The starting design was a 121-residue nanobody (VHH) directed at a 2OG-Fe(II) oxygenase from Bacteroidota, possibly a single domain of that protein.

Target sequence: MIKGVRNNERVLYKDQAYATFIWERLKNFAPEGKDSRNASGVNELFRFYKYSTGQRFKMHKDGSFERNRFEASQYTFMIYLNEAYTGGETIFASGEVIRPETGTALVFHHPLRHEGSMLTAGVKYVLRTDIMYK

Starting design: QVQLVESGGGLVQAGGSLRLSCAASGYTDDILIMGWFRQAPGKEREGVAAMFGDGRFTLYADSVKGRFTISRDKGKNTVYLQMDSLKPEDTATYYCAAPSMEDDSGVKQQWGQGTQVTVSS

Co-folded model of the target and the binder:
């Protein structure tokens, strides 16, 4: 755990059924993979993030999930699960700011630097996984 | 102690409708993911529909898209599955599922006991 980068709570949740559901909706929209690889699925290892007031996720890059030497993730998929809070924007290093709305999904390349801004009121929940490539 | 209880199953003619309910109790946090799954005899359990957040993001299996609708009461832990234009292929035991944030041991998928749906031709 890298405490200096984030102080929100994270819980891992493995669920192949939800990964399959998401993949069936994403597969026609999944970004073209870097290095001539093709999108092959959604990572069944989900990350639930819970932000309480005063918590944040500092500017960072996402890591790749490497399943094996032939299959690894390249894009982050995340969904805001609620919106009744203050703060908690997703801010990219480019300066783009995404204000959370319940059910909004983001897809971005893992190395794209971003942060989750400090929550000043309420509780924020985010579901994150990865788009897999091979 | 968390509990999910399905209801609303039964026997229906092809082309008919049923509405399933799933009542959740014992959860200490808001339930942010609710799903319906089904299992026919001799087959693996499959996802049917899922709902994230307050219901603004939903997913459906292709086999039920346009016929089934997942919904919930605002601010409540009851989720529904409206099943229209039912086909004999929809015959299965239907389960609702939701993860629970039990403690430091992580997230565990909780399952109901199931409700039988039988669609006659």
């Amino acid at each position: 755990m890298i405490k200096g980068v984030r102080n929100n709570e994270r819980v891992l949740y493995k669920d192949q059924a939800y990964a399959t559901f998401i993949w069936e909706r994403l597969k026609n929209f999944a970004p073209e993979g870097k290095d001539s690889r093709n999108a092959s699925g959604v990572n069944e290892l989900f990350r639930f993030y819970k932000y309480s007031t005063g918590q944040r996720f500092k500017m960072h890059k996402d890591g790749s999930f490497e399943r094996n030497r032939f299959e690894a993730s390249q894009y982050t998929f995340m969904i805001y699960l609620n919106e009744a809070y203050t703060g908690g924007e997703t801010i990219f290093a480019s300066g783009e700011v995404i204000r959370p709305e319940t059910g909004t999904a983001l897809v971005f390349h893992h190395p794209l630097r971003h942060e989750g801004s400090m929550l000043t009121a309420g509780v924020k929940y985010v579901l994150r996984t990865d788009i897999m490539y091979k | 102690q968390v509990q999910l209880v399905e209801s609303g199953g039964g026997l229906v003619q092809a082309g008919g409708s049923l509405r399933l309910s799933c009542a959740a109790s014992g959860y200490t946090d808001d339930i942010l993911i609710m799903g319906w799954f089904r299992q026919a005899p001799g087959k693996e359990r499959e996802g049917v529909a899922a709902m994230f957040g307050d219901g603004r993001f939903t997913l459906y299996a292709d086999s039920v898209k346009g016929r089934f609708t997942i919904s919930r009461d605002k601010g409540k832990n009851t989720v529904y599955l409206q099943m229209d234009s039912l086909k004999p292929e929809d015959t299965a035991t239907y389960y609702c599922a939701a993860p629970s944030m039990e403690d430091d041991s992580g997230v565990k998928q909780q399952w109901g006991q199931g409700t039988q749906v039988t669609v006659s031709s």

All structures and binding outcomes were predicted, not measured. Residues are numbered sequentially along each chain, not by an antibody scheme.

The binder's CDR1 rested Leu32 and Ile33 against target Tyr18, Leu81, Tyr125 and Leu127. CDR2 covered the target's helical residues Tyr18, Phe21, Ile22 and Arg25 and reached Ile79, Leu81 and Thr102. CDR3 lay over target strand residues Val11 and Tyr13. In the framework, binder Asp62 and Lys65 sat near like charges, target Glu24 and Arg25 respectively.

## Step 1: Q109Y

The Q109Y variant was predicted to be an impaired binder relative to the start. In CDR3, Gln109 had hydrogen-bonded to target Tyr13 and Asp15, a role that a bulky ring may have been unable to fill. The variant could not be placed reliably and was dropped.

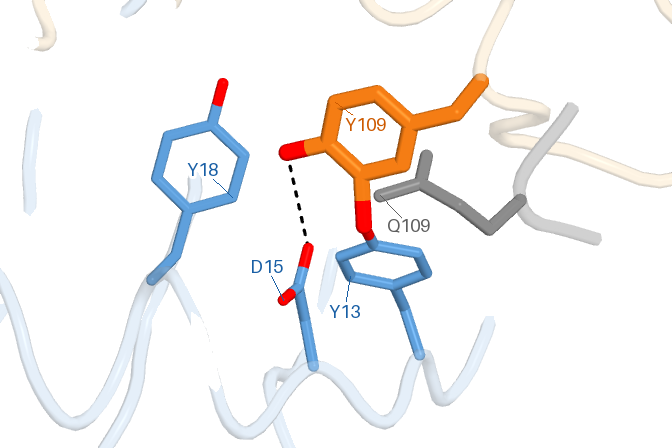
Q109Y near target Tyr13, Asp15 and Tyr18, with the old side chain gray, the new one orange and target residues blue. Each close-up shows one of several predicted models, with close polar atoms joined by dashes; some don't hold up in repeat predictions, and the text doesn't count them.

## Step 2: D54L

Carrying D54L, the binder was predicted to bind like the starting design, which was retained. Asp54 in CDR2 had rested against target loop residue Thr102. Leucine only grazed Thr102 and Leu81, apparently burying too little of its nonpolar surface to help.

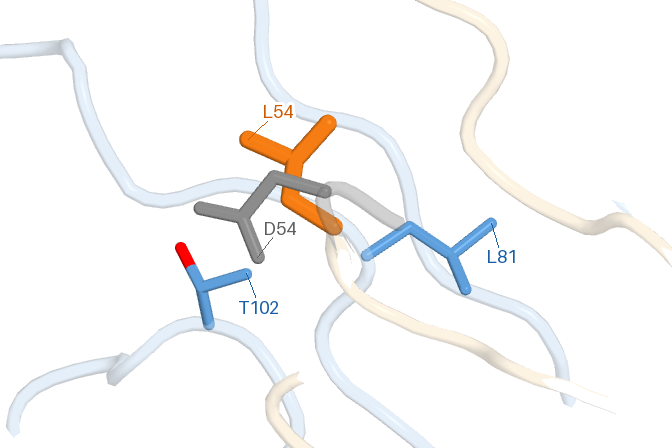
D54L beside target Leu81 and Thr102.

## Step 3: D54W

When D54W was evaluated, modelled binding was about as strong as at the start, and the mutation was not kept. The pose was uncertain, leaving it unclear whether tryptophan preserved the contact with target Thr102. Neither hydrophobic replacement offered an advantage over aspartate.

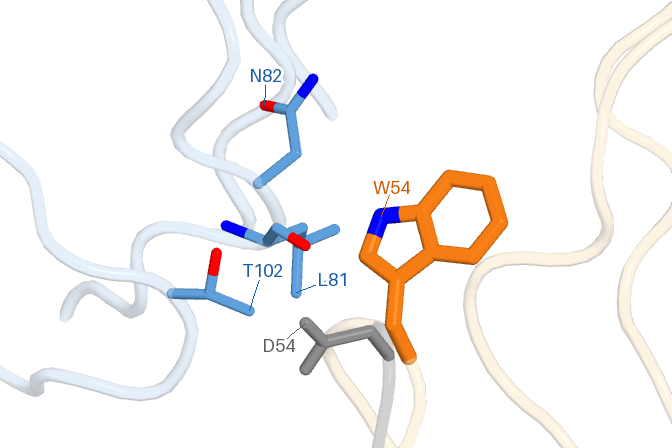
D54W with target Leu81, Asn82 and Thr102.

## Step 4: M101W

Once M101W was in the sequence, predicted affinity was higher, making this the best design so far. Met101 in CDR3 had only brushed target Val11, whereas tryptophan lay against Val11, Phe48, Lys50 and Tyr125. Its broad ring probably covered these strand residues well enough to outweigh two losses: binder Gly35's backbone hydrogen bond to target Tyr18, and binder Pro99's contact with target Tyr13.

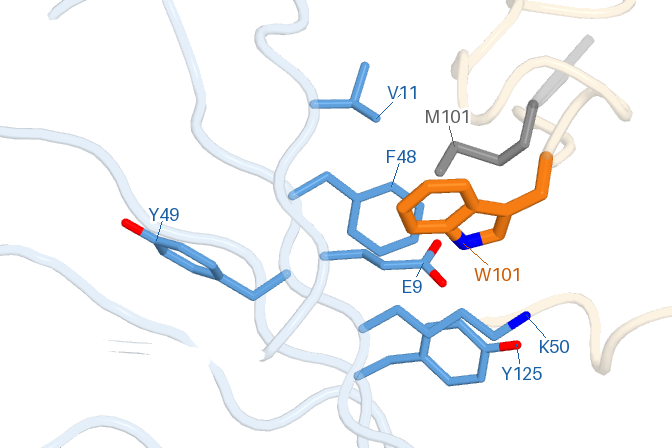
M101W among target Glu9, Val11, Phe48, Tyr49, Lys50 and Tyr125.

## Step 5: L32A

With L32A, computed binding was impaired relative to the best design so far, so leucine stayed. This CDR1 residue had contacted target Leu81, Asn82 and Tyr125. Alanine was probably too short to reach them, although no dependable pose emerged to show this.

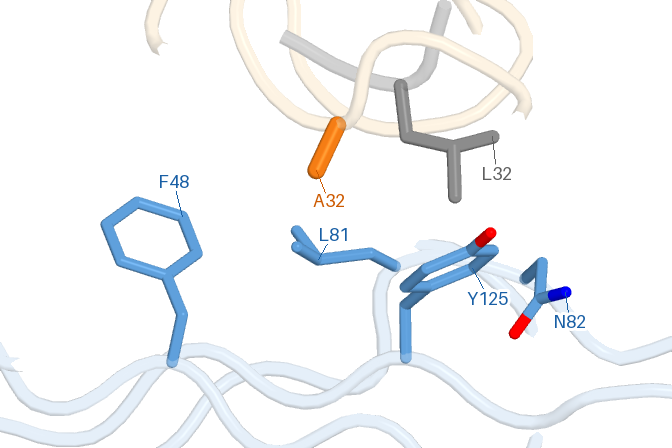
L32A near target Phe48, Leu81, Asn82 and Tyr125.

## Step 6: S105F

In silico, S105F lowered affinity sharply and was discarded. Ser105 in CDR3 had made only glancing contact with target Val11, so lost contacts did not explain the result. The large ring may have crowded the interface or disturbed the loop, but the variant's placement was uncertain.

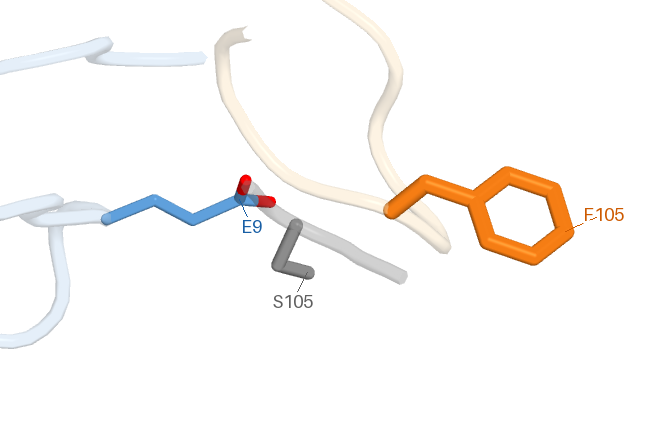
S105F laid onto the earlier design's pose, with target Glu9.

## Step 7: Q109L

The Q109L variant was predicted to be a severely impaired binder and was rejected. No reliable pose was found, but leucine's side chain could not have made glutamine's hydrogen bonds to target Tyr13 and Asp15. Together with Q109Y, this suggested a preference for a slender polar side chain.

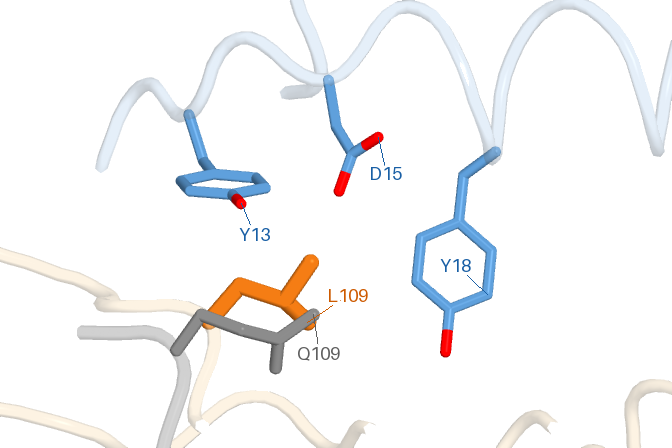
Q109L near target Tyr13, Asp15 and Tyr18.

## Step 8: P99L

Carrying P99L, the binder was predicted to bind far better than the best design so far, and the mutation joined M101W. Pro99 in CDR3 had been left without a consistent target contact. Leucine reached target Tyr13 and Phe48, plausibly burying its branched side chain against their rings. CDR1 also adjusted: Leu32 gained contact with target Phe48, and Asp30 replaced Asp29 in hydrogen-bonding to target Tyr125.

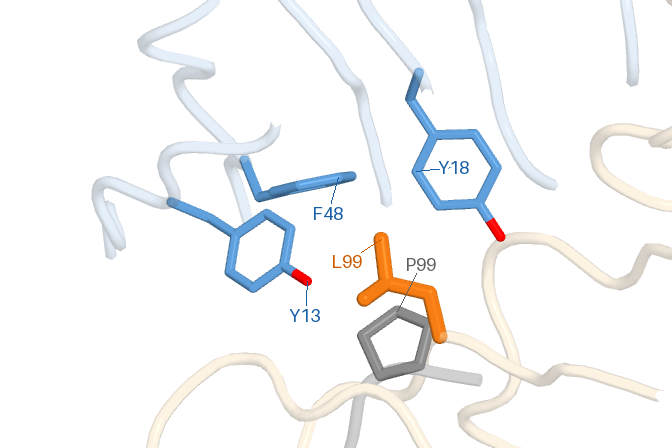
P99L with target Tyr13, Tyr18 and Phe48.

## Step 9: W101Q

When W101Q was evaluated, modelled binding was far weaker, and tryptophan was retained. It had spanned target Glu9, Val11, Phe48, Tyr49, Lys50 and Tyr125, while glutamine merely skimmed Val11 and Tyr125. Like methionine, this flexible chain seemed a poor substitute for a large, flat ring.

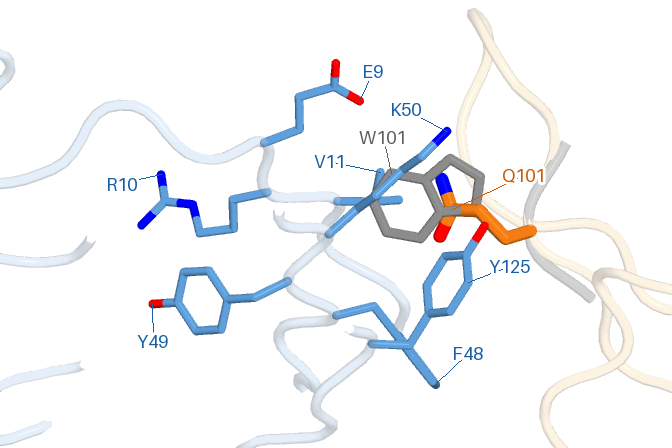
W101Q among target Glu9, Arg10, Val11, Phe48, Tyr49, Lys50 and Tyr125.

## Step 10: L59S

Once L59S was introduced, predicted affinity was far higher, and it was carried forward with P99L and M101W. Leu59 in CDR2 had leaned on target helix residues Phe21, Ile22 and Arg25. Serine still touched Phe21 and Arg25 and added a hydrogen bond to the Phe21 backbone. The smaller residue may have let the binder settle closer, since binder Phe52 traded target Leu81 for Tyr18 and Phe21, and binder Lys65 formed a salt bridge with target Glu24.

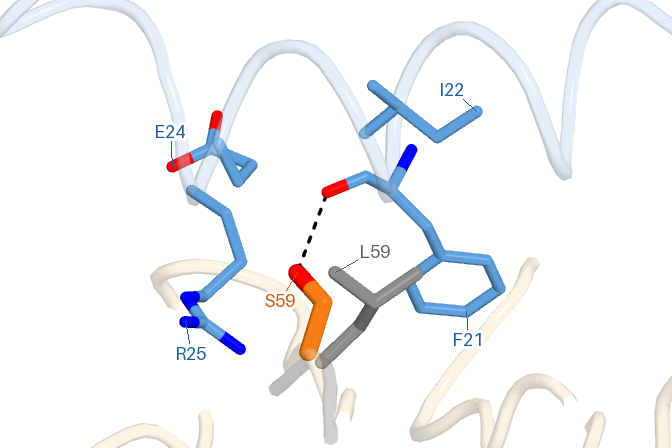
L59S beside target Phe21, Ile22, Glu24 and Arg25.

## Step 11: F52L

With F52L, computed binding was essentially unchanged from the best design so far, so phenylalanine stayed. Leucine at this CDR2 position kept contact with target Ile22 and Ile79 but lost Tyr18, Phe21 and Leu127. A smaller hydrophobic residue apparently sufficed, perhaps helped by binder Phe57 newly reaching target Ile22.

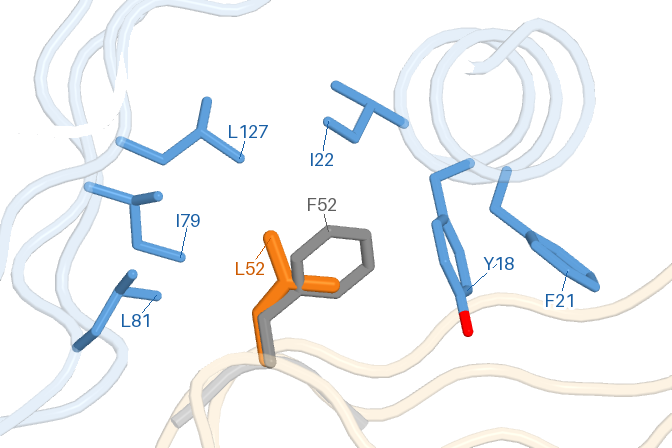
F52L among target Tyr18, Phe21, Ile22, Ile79, Leu81 and Leu127.

## Step 12: T58I

In silico, T58I did not appreciably alter affinity and was not adopted. Both residues hydrogen-bonded to target Arg25 through the CDR2 backbone, which probably explained why the side chain mattered little.

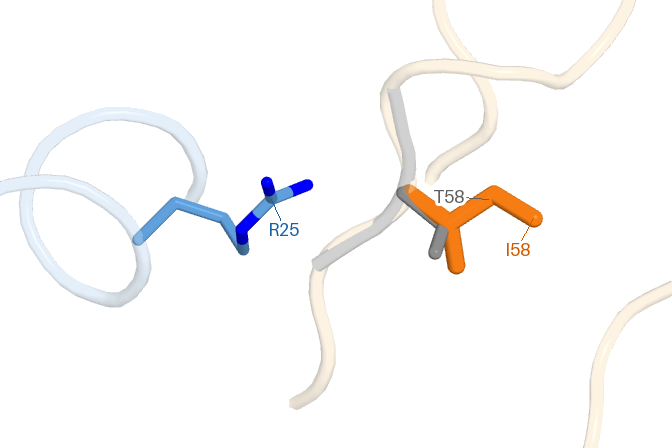
T58I beside target Arg25.

## Step 13: A50R

The A50R variant was predicted to be a greatly impaired binder and was dropped. Arginine touched target Tyr18 and Phe21, as Ala50 in CDR2 had. However, binder Phe37 lost contact with target Ala17 and Tyr18, and binder Phe52 with target Phe21. A long, charged chain likely fitted poorly against this aromatic helix face and displaced its neighbours.

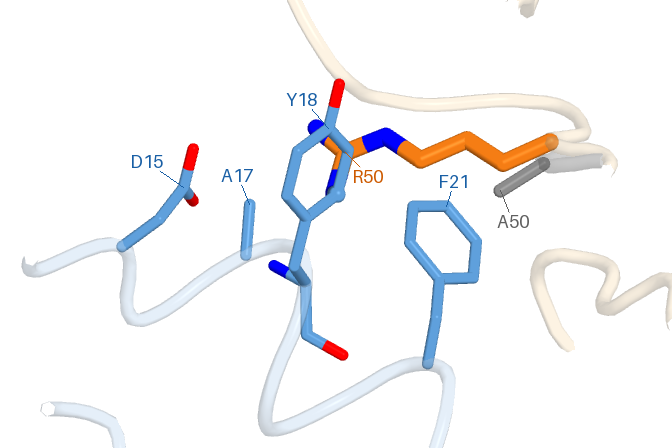
A50R near target Asp15, Ala17, Tyr18 and Phe21.

## Step 14: G106V

Carrying G106V, the binder was expected to bind like the best design so far, and glycine stayed. Either residue at this CDR3 position only grazed target Val11. The salt bridge from binder Asp103 to target Lys50 disappeared without evident cost.

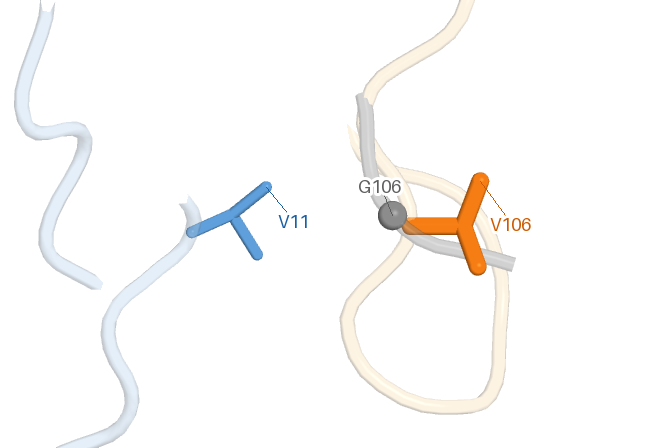
G106V beside target Val11.

## Step 15: F57L

When F57L was evaluated, modelled binding was about as strong as before, and the mutation was not kept. Phe57 in CDR2 had contacted target Arg25, Phe77, Ile79, Gly103 and Ala105, of which leucine retained only Gly103. The contacts did not explain why this loss was tolerated.

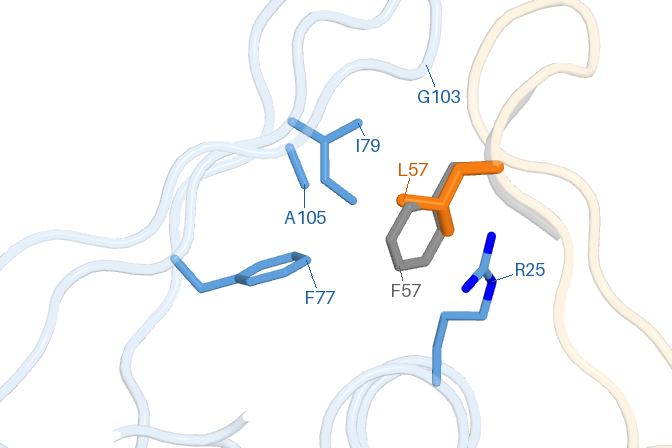
F57L among target Arg25, Phe77, Ile79, Gly103 and Ala105.

## Step 16: A50V

With A50V in the sequence, predicted affinity was about the same, so alanine remained. Valine preserved the contacts with target Tyr18 and Phe21, although binder Phe52 lost its own with Phe21. The site seemed to accept modest nonpolar bulk, in contrast to arginine's length and charge.

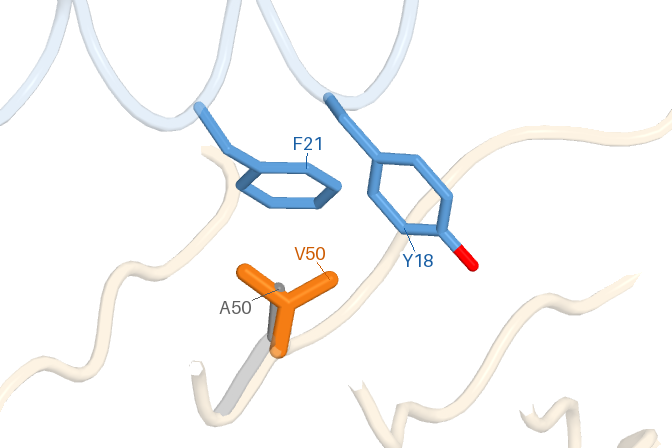
A50V beside target Tyr18 and Phe21.

## Step 17: S59T

With S59T, computed binding was impaired relative to the best design so far, and serine was retained. Threonine still touched target Phe21 and Arg25 but lacked the hydrogen bond to the Phe21 backbone, and binder Phe52 lost target Tyr18 and Phe21. The extra methyl group may, like leucine's bulk, have prevented a close approach to the helix.

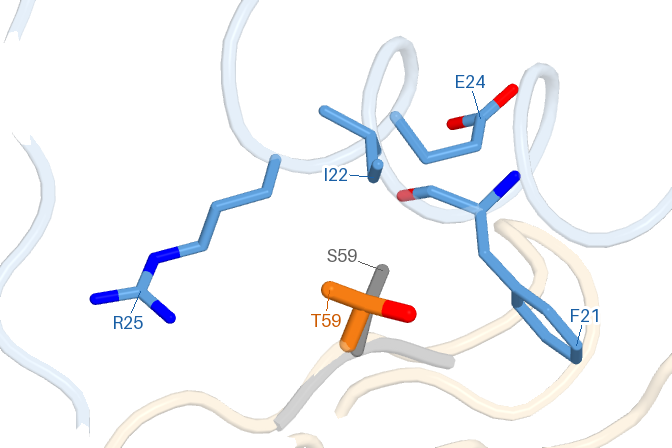
S59T beside target Phe21, Ile22, Glu24 and Arg25.

## The final design

The best design overall combined L59S, P99L and M101W. It was predicted to bind far better than the start, with a confidently modelled interface.

Final sequence: QVQLVESGGGLVQAGGSLRLSCAASGYTDDILIMGWFRQAPGKEREGVAAMFGDGRFTSYADSVKGRFTISRDKGKNTVYLQMDSLKPEDTATYYCAALSWEDDSGVKQQWGQGTQVTVSS

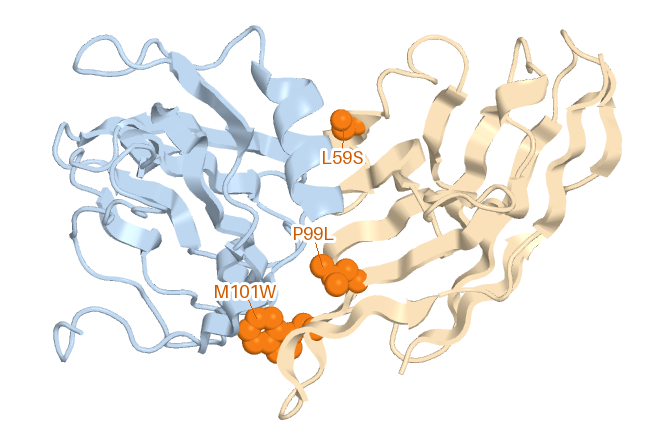
The final complex, with the target pale blue, the binder pale orange and the side chains that differ from the start as orange spheres.

## What the predictions favored

On the target's strands, the predictions favored substantial hydrophobic side chains from CDR3: tryptophan at 101 over target Val11, Phe48, Lys50 and Tyr125, and leucine at 99 against target Tyr13 and Phe48. In CDR1, leucine was preferred to alanine at 32, beside target Leu81 and Tyr125.

Against the target's helix, they favored small residues: serine at binder position 59, hydrogen-bonded to the target Phe21 backbone, and alanine or valine at 50. Glutamine was preferred at 109, although its hydrogen-bond partner in the final model was target Tyr18. Binder Phe52 and Phe57 made broad contacts, yet each separately tolerated leucine, and the mutations tried at 54, 58 and 106 made little difference.

The predictions argued against adding hydrophobic bulk indiscriminately. The binder residues to avoid were alanine at 32, arginine at 50, leucine or threonine at 59, proline at 99, methionine or glutamine at 101, phenylalanine at 105, and tyrosine or leucine at 109.